# Nanobody substitutions against a GIY-YIG domain-containing protein

Target, a GIY-YIG domain-containing protein: MQPAVYILASQRNGTLYIGVTSDLVQRIYQHREHLIEGFTSRYNVTMLVWYELHPTMESAITREKQLKKWNRAWKLQLIEENNVSWQDLWFDII

Starting nanobody: QLQLVESGGGLVQPGGSLRLSCEASGFTFSTNVEKWYRQAPGKQRELVAFILIRGHRHYADSVKGRFTISRDNAKNTVYLQMNSLRPEDTAIYYCAKAEFLNNVPKKYWGKGTPVTVSS

Computed backbone of the complex, before any changes:
Amino acid sequence: MQPAVYILASQRNGTLYIGVTSDLVQRIYQHREHLIEGFTSRYNVTMLVWYELHPTMESAITREKQLKKWNRAWKLQLIEENNVSWQDLWFDII
Amino acid sequence: QLQLVESGGGLVQPGGSLRLSCEASGFTFSTNVEKWYRQAPGKQRELVAFILIRGHRHYADSVKGRFTISRDNAKNTVYLQMNSLRPEDTAIYYCAKAEFLNNVPKKYWGKGTPVTVSS
């Protein structure tokens, strides 16, 4: 089990999606392969631009709720703190 | 300590088959994906296949339909069954696995197992 909060983007400075999962690699694979019906599939929001591992799902869910309340500027700053070039982090975690 | 040990490579004629094995040990905070790469002489290392712990499989286009990746959880071993081998499959094959260290993934490689396909 790998509790994590993650941010997907459609492109640099594009549409963002915030999610939480117990298995980061599998969840991102499912988004990338369009195996999950919904927002990310409809709008092609599949590039992993940020993530944060957590010791528990409770901690990850708390963080997810916090981030969902942030304005866009704060989310962009969070992404760019360690990913200024908006690289697809998928290739780091596989 | 973290180890990956490949085996099963060798010399084979075109159209032949080989089964590669990769035994892993010491991984505690794995990213739950196991992979095969290959590197031909003078070329960059390329992804061949990966398997997720839940059994989803992915293949490079050049090997689809000929190669199969599988996992034996009891032996902590991943396999690459290579059928209908071609001279262009000649390469050193590496297994790879990543582990999270302080929330940062670090990739670990085996020493490689050479595969030569020639008549």

The target site includes a helical face around Val25, Gln26 and Tyr29, a strand bearing Tyr51 and Leu53, and the C-terminal residues through Ile94. The binder's CDR2 meets the helix, CDR1 touches target Val25 and Ile94, and CDR3 spans the strand and C-terminal region. Numbering is sequential along each chain.

All structures here are modeled, and every effect on binding is a prediction rather than a measurement. Each variant is built on and compared with the baseline, the best design so far.

## CDR3 and the edge of CDR1

With Asn32→His and Pro105→Met, predicted binding goes down. Binder Asn32 only grazes target Gln2 and Asp23, while Pro105 rests on target Asp92 and Ile93. Losing proline's rigidity may unsettle CDR3, but the variant has no reliable pose to confirm this.

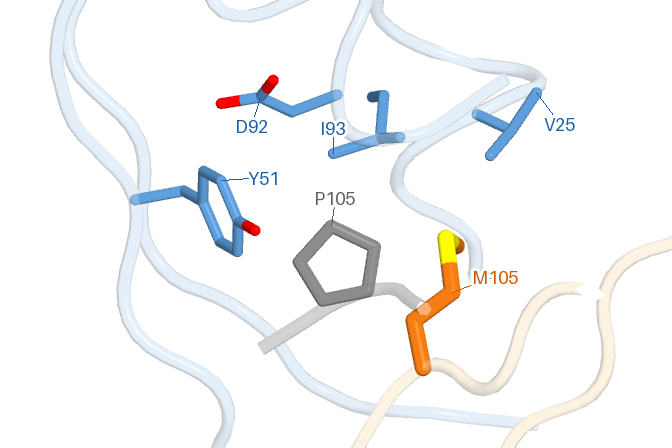
Pro105→Met, with the old side chain gray, the new one orange, and target Val25, Tyr51, Asp92 and Ile93 blue. Dashes in these pictures mark polar contacts in a single prediction; the text goes by what most predictions agree on, which may be fewer bonds.

As for Ala98→Ile with Asn103→Tyr, the binder is expected to end up binding worse. Ala98 lightly touches target Ile94, and Asn103 lies against target Leu53. Both replacements add bulk, though the pose is too uncertain to show whether either causes crowding.

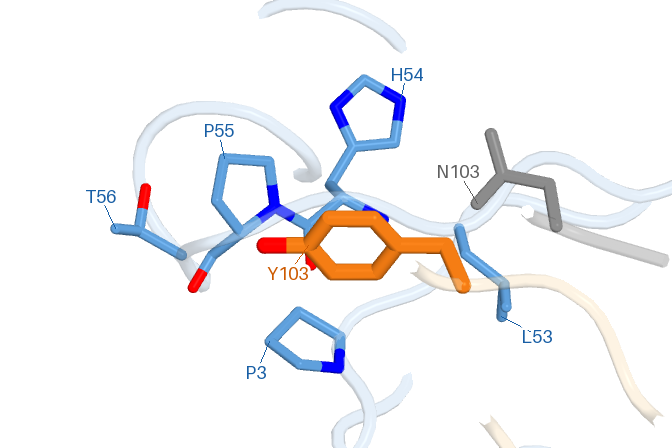
Asn103→Tyr, laid onto the earlier design's pose, near target Leu53, His54 and Pro55.

## CDR2 on the helix, CDR3 beside the strand

Here's the takeaway for His56→Tyr: predicted binding improves, and this becomes the baseline. Histidine contacts only target Tyr29. Tyrosine also reaches target Gln26, Gln30 and Leu35 and hydrogen-bonds to Gln30, while the backbone of binder Arg57 gains a hydrogen bond to target Tyr29. A longer aromatic side chain with a polar tip appears to suit this mixed surface.

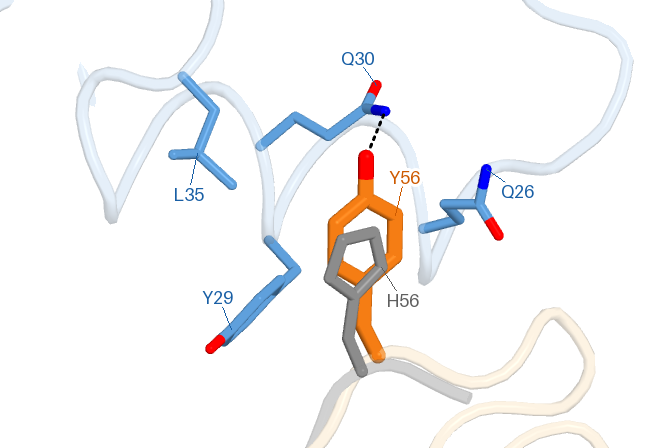
His56→Tyr beside target Gln26, Tyr29, Gln30 and Leu35.

Grafting Ile53→Pro, Arg54→Val and Tyr56→Gly onto the baseline loosens its modeled grip. Pro53 loses a faint contact with target Asp23, and Val54 still touches target Gln26 but lacks arginine's salt bridge to Asp23. Gly56 merely brushes target Tyr29, which binder His58 no longer packs against. Removing the tyrosine ring is a plausible cause, though it is not isolated.

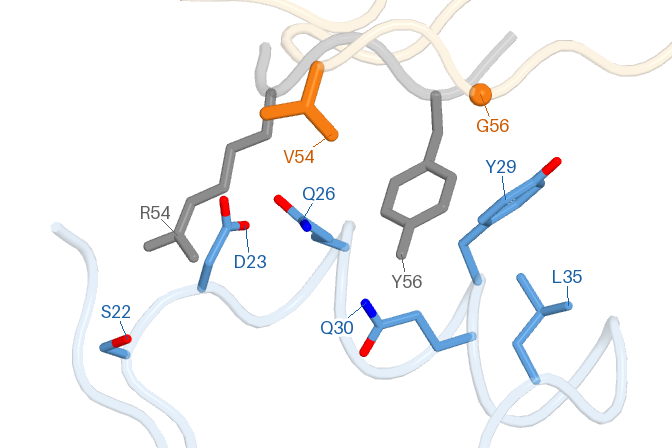
Tyr56→Gly and Arg54→Val near target Asp23, Gln26, Tyr29 and Gln30.

The Arg54→Gly, Asn103→Leu form is predicted to grip more tightly, and both substitutions carry forward. Gly54 trades the salt bridge for a backbone hydrogen bond to target Gln26. Leu103 extends the packing on target Leu53 to His54 and Pro55, although binder Phe100 leaves target Tyr51. Glycine's backbone freedom, leucine's nonpolar surface or both may account for the gain.

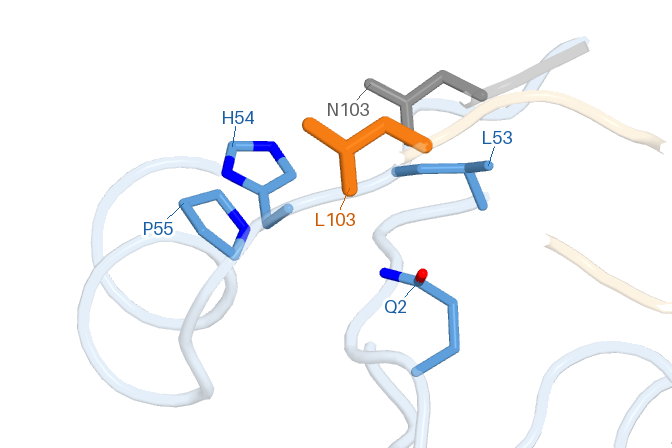
Asn103→Leu beside target Leu53, His54 and Pro55.

Ile53→Ser makes computed binding little different, so the baseline stands. Serine turns a glancing contact with target Asp23 into a hydrogen bond, which may only repay the cost of pulling both polar groups from water.

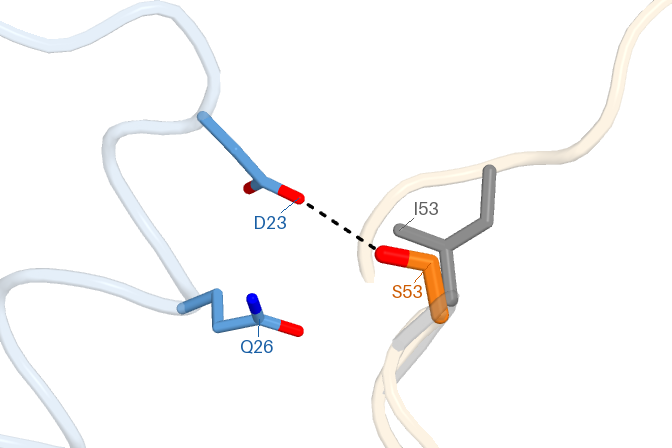
Ile53→Ser near target Asp23 and Gln26.

What happens with Phe29→Ser, Ile53→Ser and His58→Lys is that predicted binding goes up, and all three join the baseline. Binder position 29 has no stable target contact before or after, and Ser53 again bonds to target Asp23. Lys58 exchanges packing on target Tyr29 for a salt bridge to target Glu33. Binder Asn32 gains contact with target Val25, while Arg57 loses its backbone bond. Since Ser53 alone is neutral, the new charge pair is an attractive explanation, but an indirect effect of Ser29 remains possible.

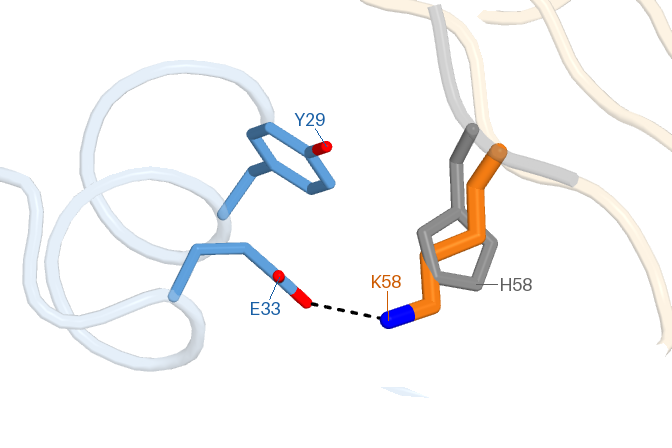
His58→Lys beside target Tyr29 and Glu33.

## The nonpolar center

As for Phe50→Pro with Gly54→Ala, the binder ends up far worse in predicted binding. In the baseline, Phe50 packs against target Tyr29 and Trp90, and Gly54 bonds to target Gln26. Proline removes an aromatic ring and may distort the backbone, while alanine restricts the loop, but no dependable pose emerges to distinguish these effects.

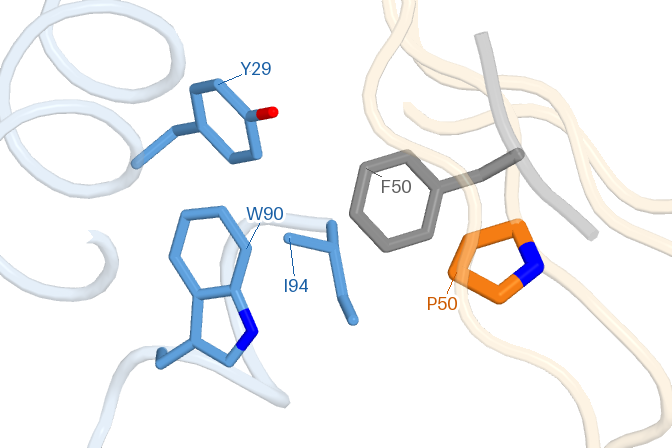
Phe50→Pro near target Tyr29, Trp90 and Ile94.

The takeaway for Ala98→Ile with Phe100→Leu is that modeled binding deteriorates sharply. Ile98 reaches target Ile93 as well as Ile94. However, where Phe100 spans target Gln2, Leu24, Val25, Leu53 and Ile93, leucine retains only Gln2. Binder Asn32 and Leu52 lose target Val25, and binder Val33 loses target Ile94. A new hydrogen bond from Ser53 to target Gln26 apparently cannot offset the lost packing.

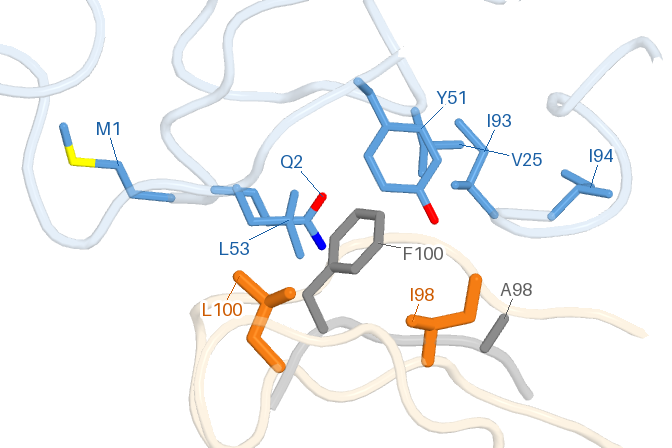
Phe100→Leu and Ala98→Ile among target Gln2, Val25, Leu53, Ile93 and Ile94.

Grafting Val33→Leu and Leu52→Tyr onto the baseline greatly loosens its predicted grip. Both original residues touch target Val25, with Val33 also on target Ile94 and Leu52 on target Tyr29. Larger side chains may overfill this space, although the variant cannot be placed with confidence.

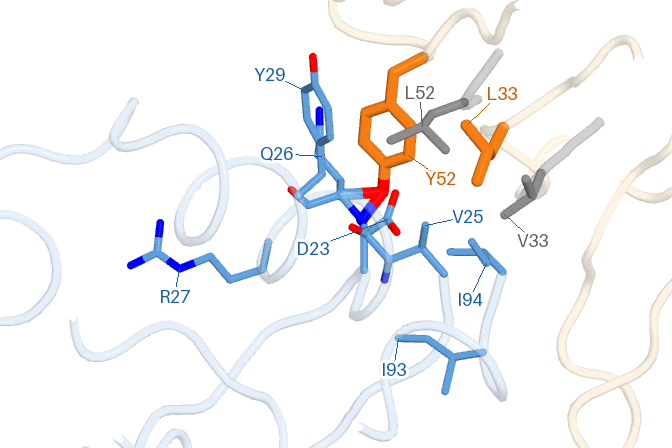
Leu52→Tyr and Val33→Leu near target Val25, Gln26, Tyr29 and Ile94.

The Phe100→Leu form is expected to grip less tightly. Leucine keeps target Leu24, Leu53 and Ile93 but gives up Gln2 and Val25, while binder Asn32 gains a hydrogen bond to target Asp23. The broad phenyl ring seems to fill this patch better. The loss is smaller than with Ala98→Ile included, suggesting that isoleucine adds to the damage in that pairing.

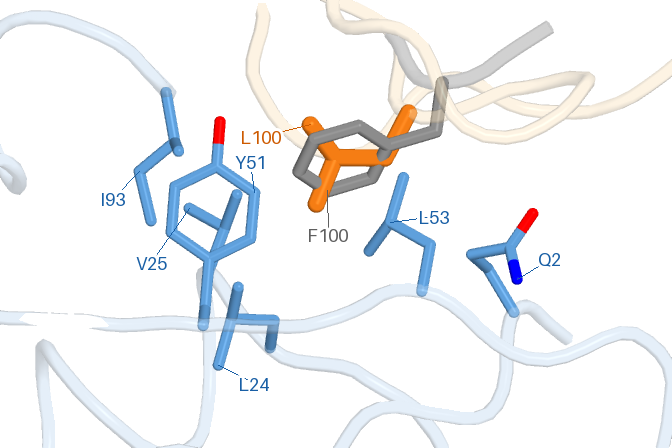
Phe100→Leu among target Gln2, Leu24, Val25, Leu53 and Ile93.

## The helix, C-terminus and strand edge

Lys35→Tyr with Tyr56→His makes predicted binding much weaker. Binder Lys35 packs against target Ile94 and hydrogen-bonds to its backbone, an arrangement a rigid ring may struggle to copy. His56 undoes the earlier favorable substitution near target Gln30. Without a trustworthy pose, their shares of the loss are unclear.

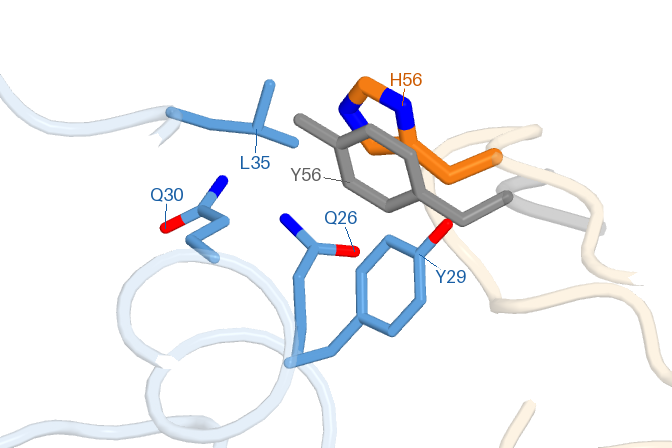
Tyr56→His beside target Gln26, Tyr29, Gln30 and Leu35.

With Gly54→Ser, Tyr56→Val and Phe100→Val, computed binding goes down steeply. The variant's placement is uncertain, but valine is probably too short to replace either ring, against target Tyr29 and Leu35 or target Leu24 and Ile93. Serine may also disturb the backbone bond to target Gln26.

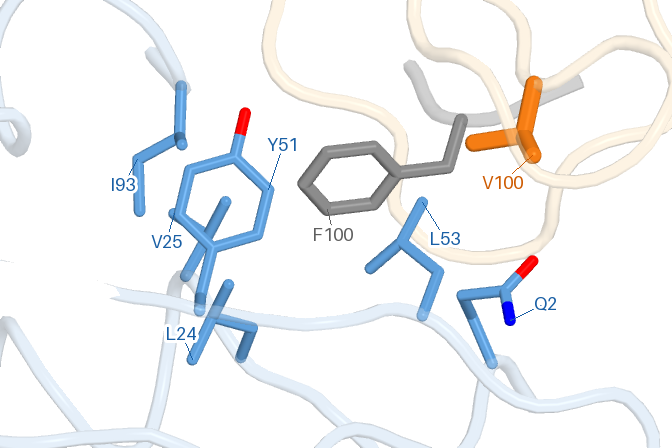
Phe100→Val near target Leu24, Val25, Leu53 and Ile93.

As for Phe50→Trp, Gly54→Ala and Tyr56→Phe, the binder is predicted to bind worse. Trp50 keeps the same partners, target Tyr29 and Trp90. Ala54 touches target Gln26 without the backbone bond, Phe56 loses target Gln30, and binder Leu52 slips off target Val25. With the aromatic contacts largely preserved, the missing hydrogen bonds are plausible contributors.

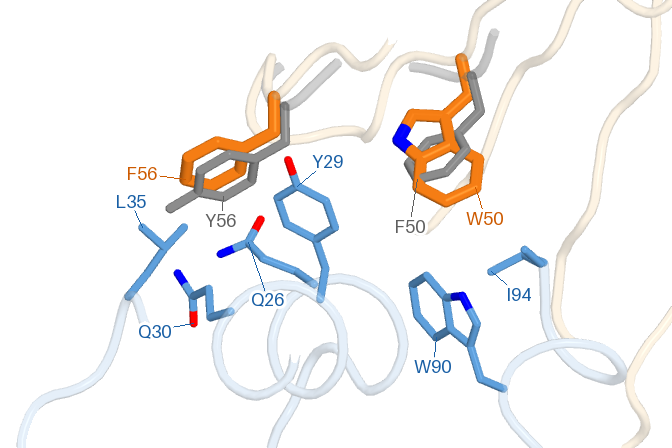
Tyr56→Phe and Phe50→Trp near target Tyr29, Gln30, Leu35 and Trp90.

Here's the takeaway for Tyr56→Ile with Lys58→Phe: modeled binding deteriorates. Ile56 holds target Gln26 and Tyr29 but misses Gln30 and Leu35. Phe58 gives up the salt bridge to target Glu33 and finds no lasting partner, and binder Lys107 loses its bond to the backbone of target Asp92. Purely nonpolar side chains seem a poor match for this end of the helix.

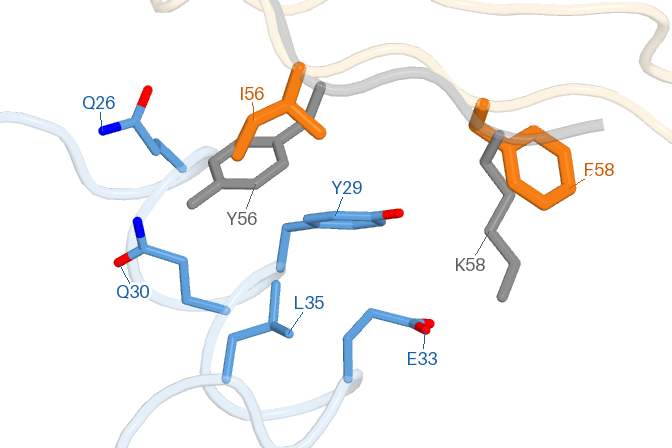
Tyr56→Ile and Lys58→Phe beside target Tyr29, Gln30, Glu33 and Leu35.

Grafting Gly54→Arg and Leu103→Trp onto the baseline greatly loosens its predicted grip. Arg54 touches target Gln26 with neither glycine's backbone bond nor its own former salt bridge. Trp103 covers the same target residues as leucine. Binder Phe100 shifts from target Gln2 to Tyr51, Phe50 loses target Trp90, and Lys107 loses its bond to target Asp92, suggesting that added bulk displaces the binder.

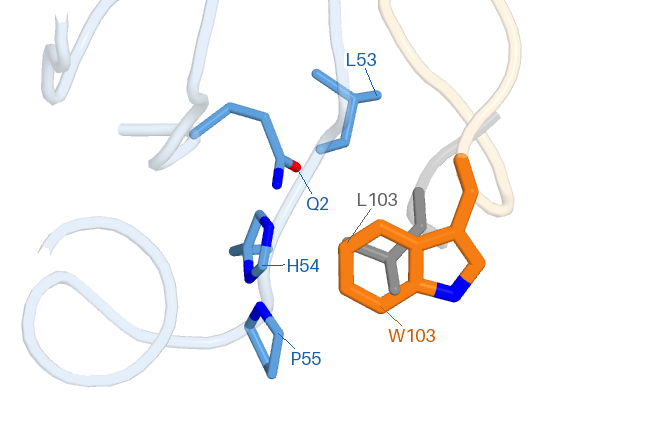
Leu103→Trp beside target Gln2, Leu53, His54 and Pro55.

## The whole interface

The best design carries Phe29→Ser, Ile53→Ser, Arg54→Gly, His56→Tyr, His58→Lys and Asn103→Leu. It is predicted to bind far better than the start, with moderate confidence in its modeled interface.

Its sequence: QLQLVESGGGLVQPGGSLRLSCEASGFTSSTNVEKWYRQAPGKQRELVAFILSGGYRKYADSVKGRFTISRDNAKNTVYLQMNSLRPEDTAIYYCAKAEFLNLVPKKYWGKGTPVTVSS

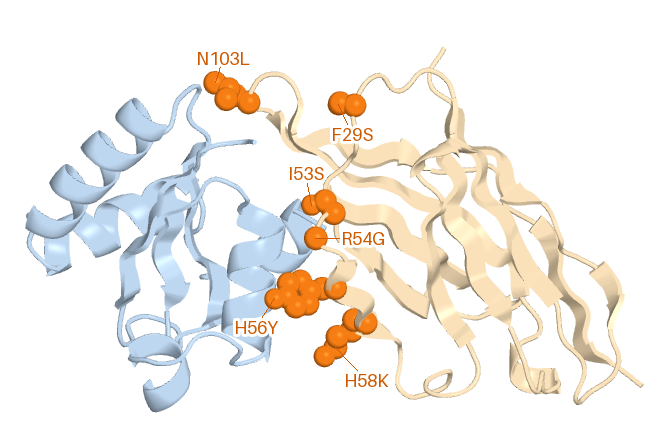
The final complex, with the target pale blue, the binder pale orange and side chains that differ from the start as orange spheres.

The predictions most clearly favor two binder aromatics: Tyr56, whose ring and hydroxyl suit the target helix, and Phe100, which covers the nonpolar patch around target Leu24 and Ile93. Combined substitutions also support glycine at 54, a positive charge at 58 facing target Glu33, and a medium nonpolar side chain at 103. Position 53 accepts serine or isoleucine.

Elsewhere on the binder, the models favor keeping aromatic Phe50, compact Val33, Leu52 and Ala98, and Lys35 and Lys107 bonded to the target's C-terminal backbone. They disfavor variants that shrink the aromatic anchors, strip polar groups from 56 and 58, or add bulk to the closely packed center.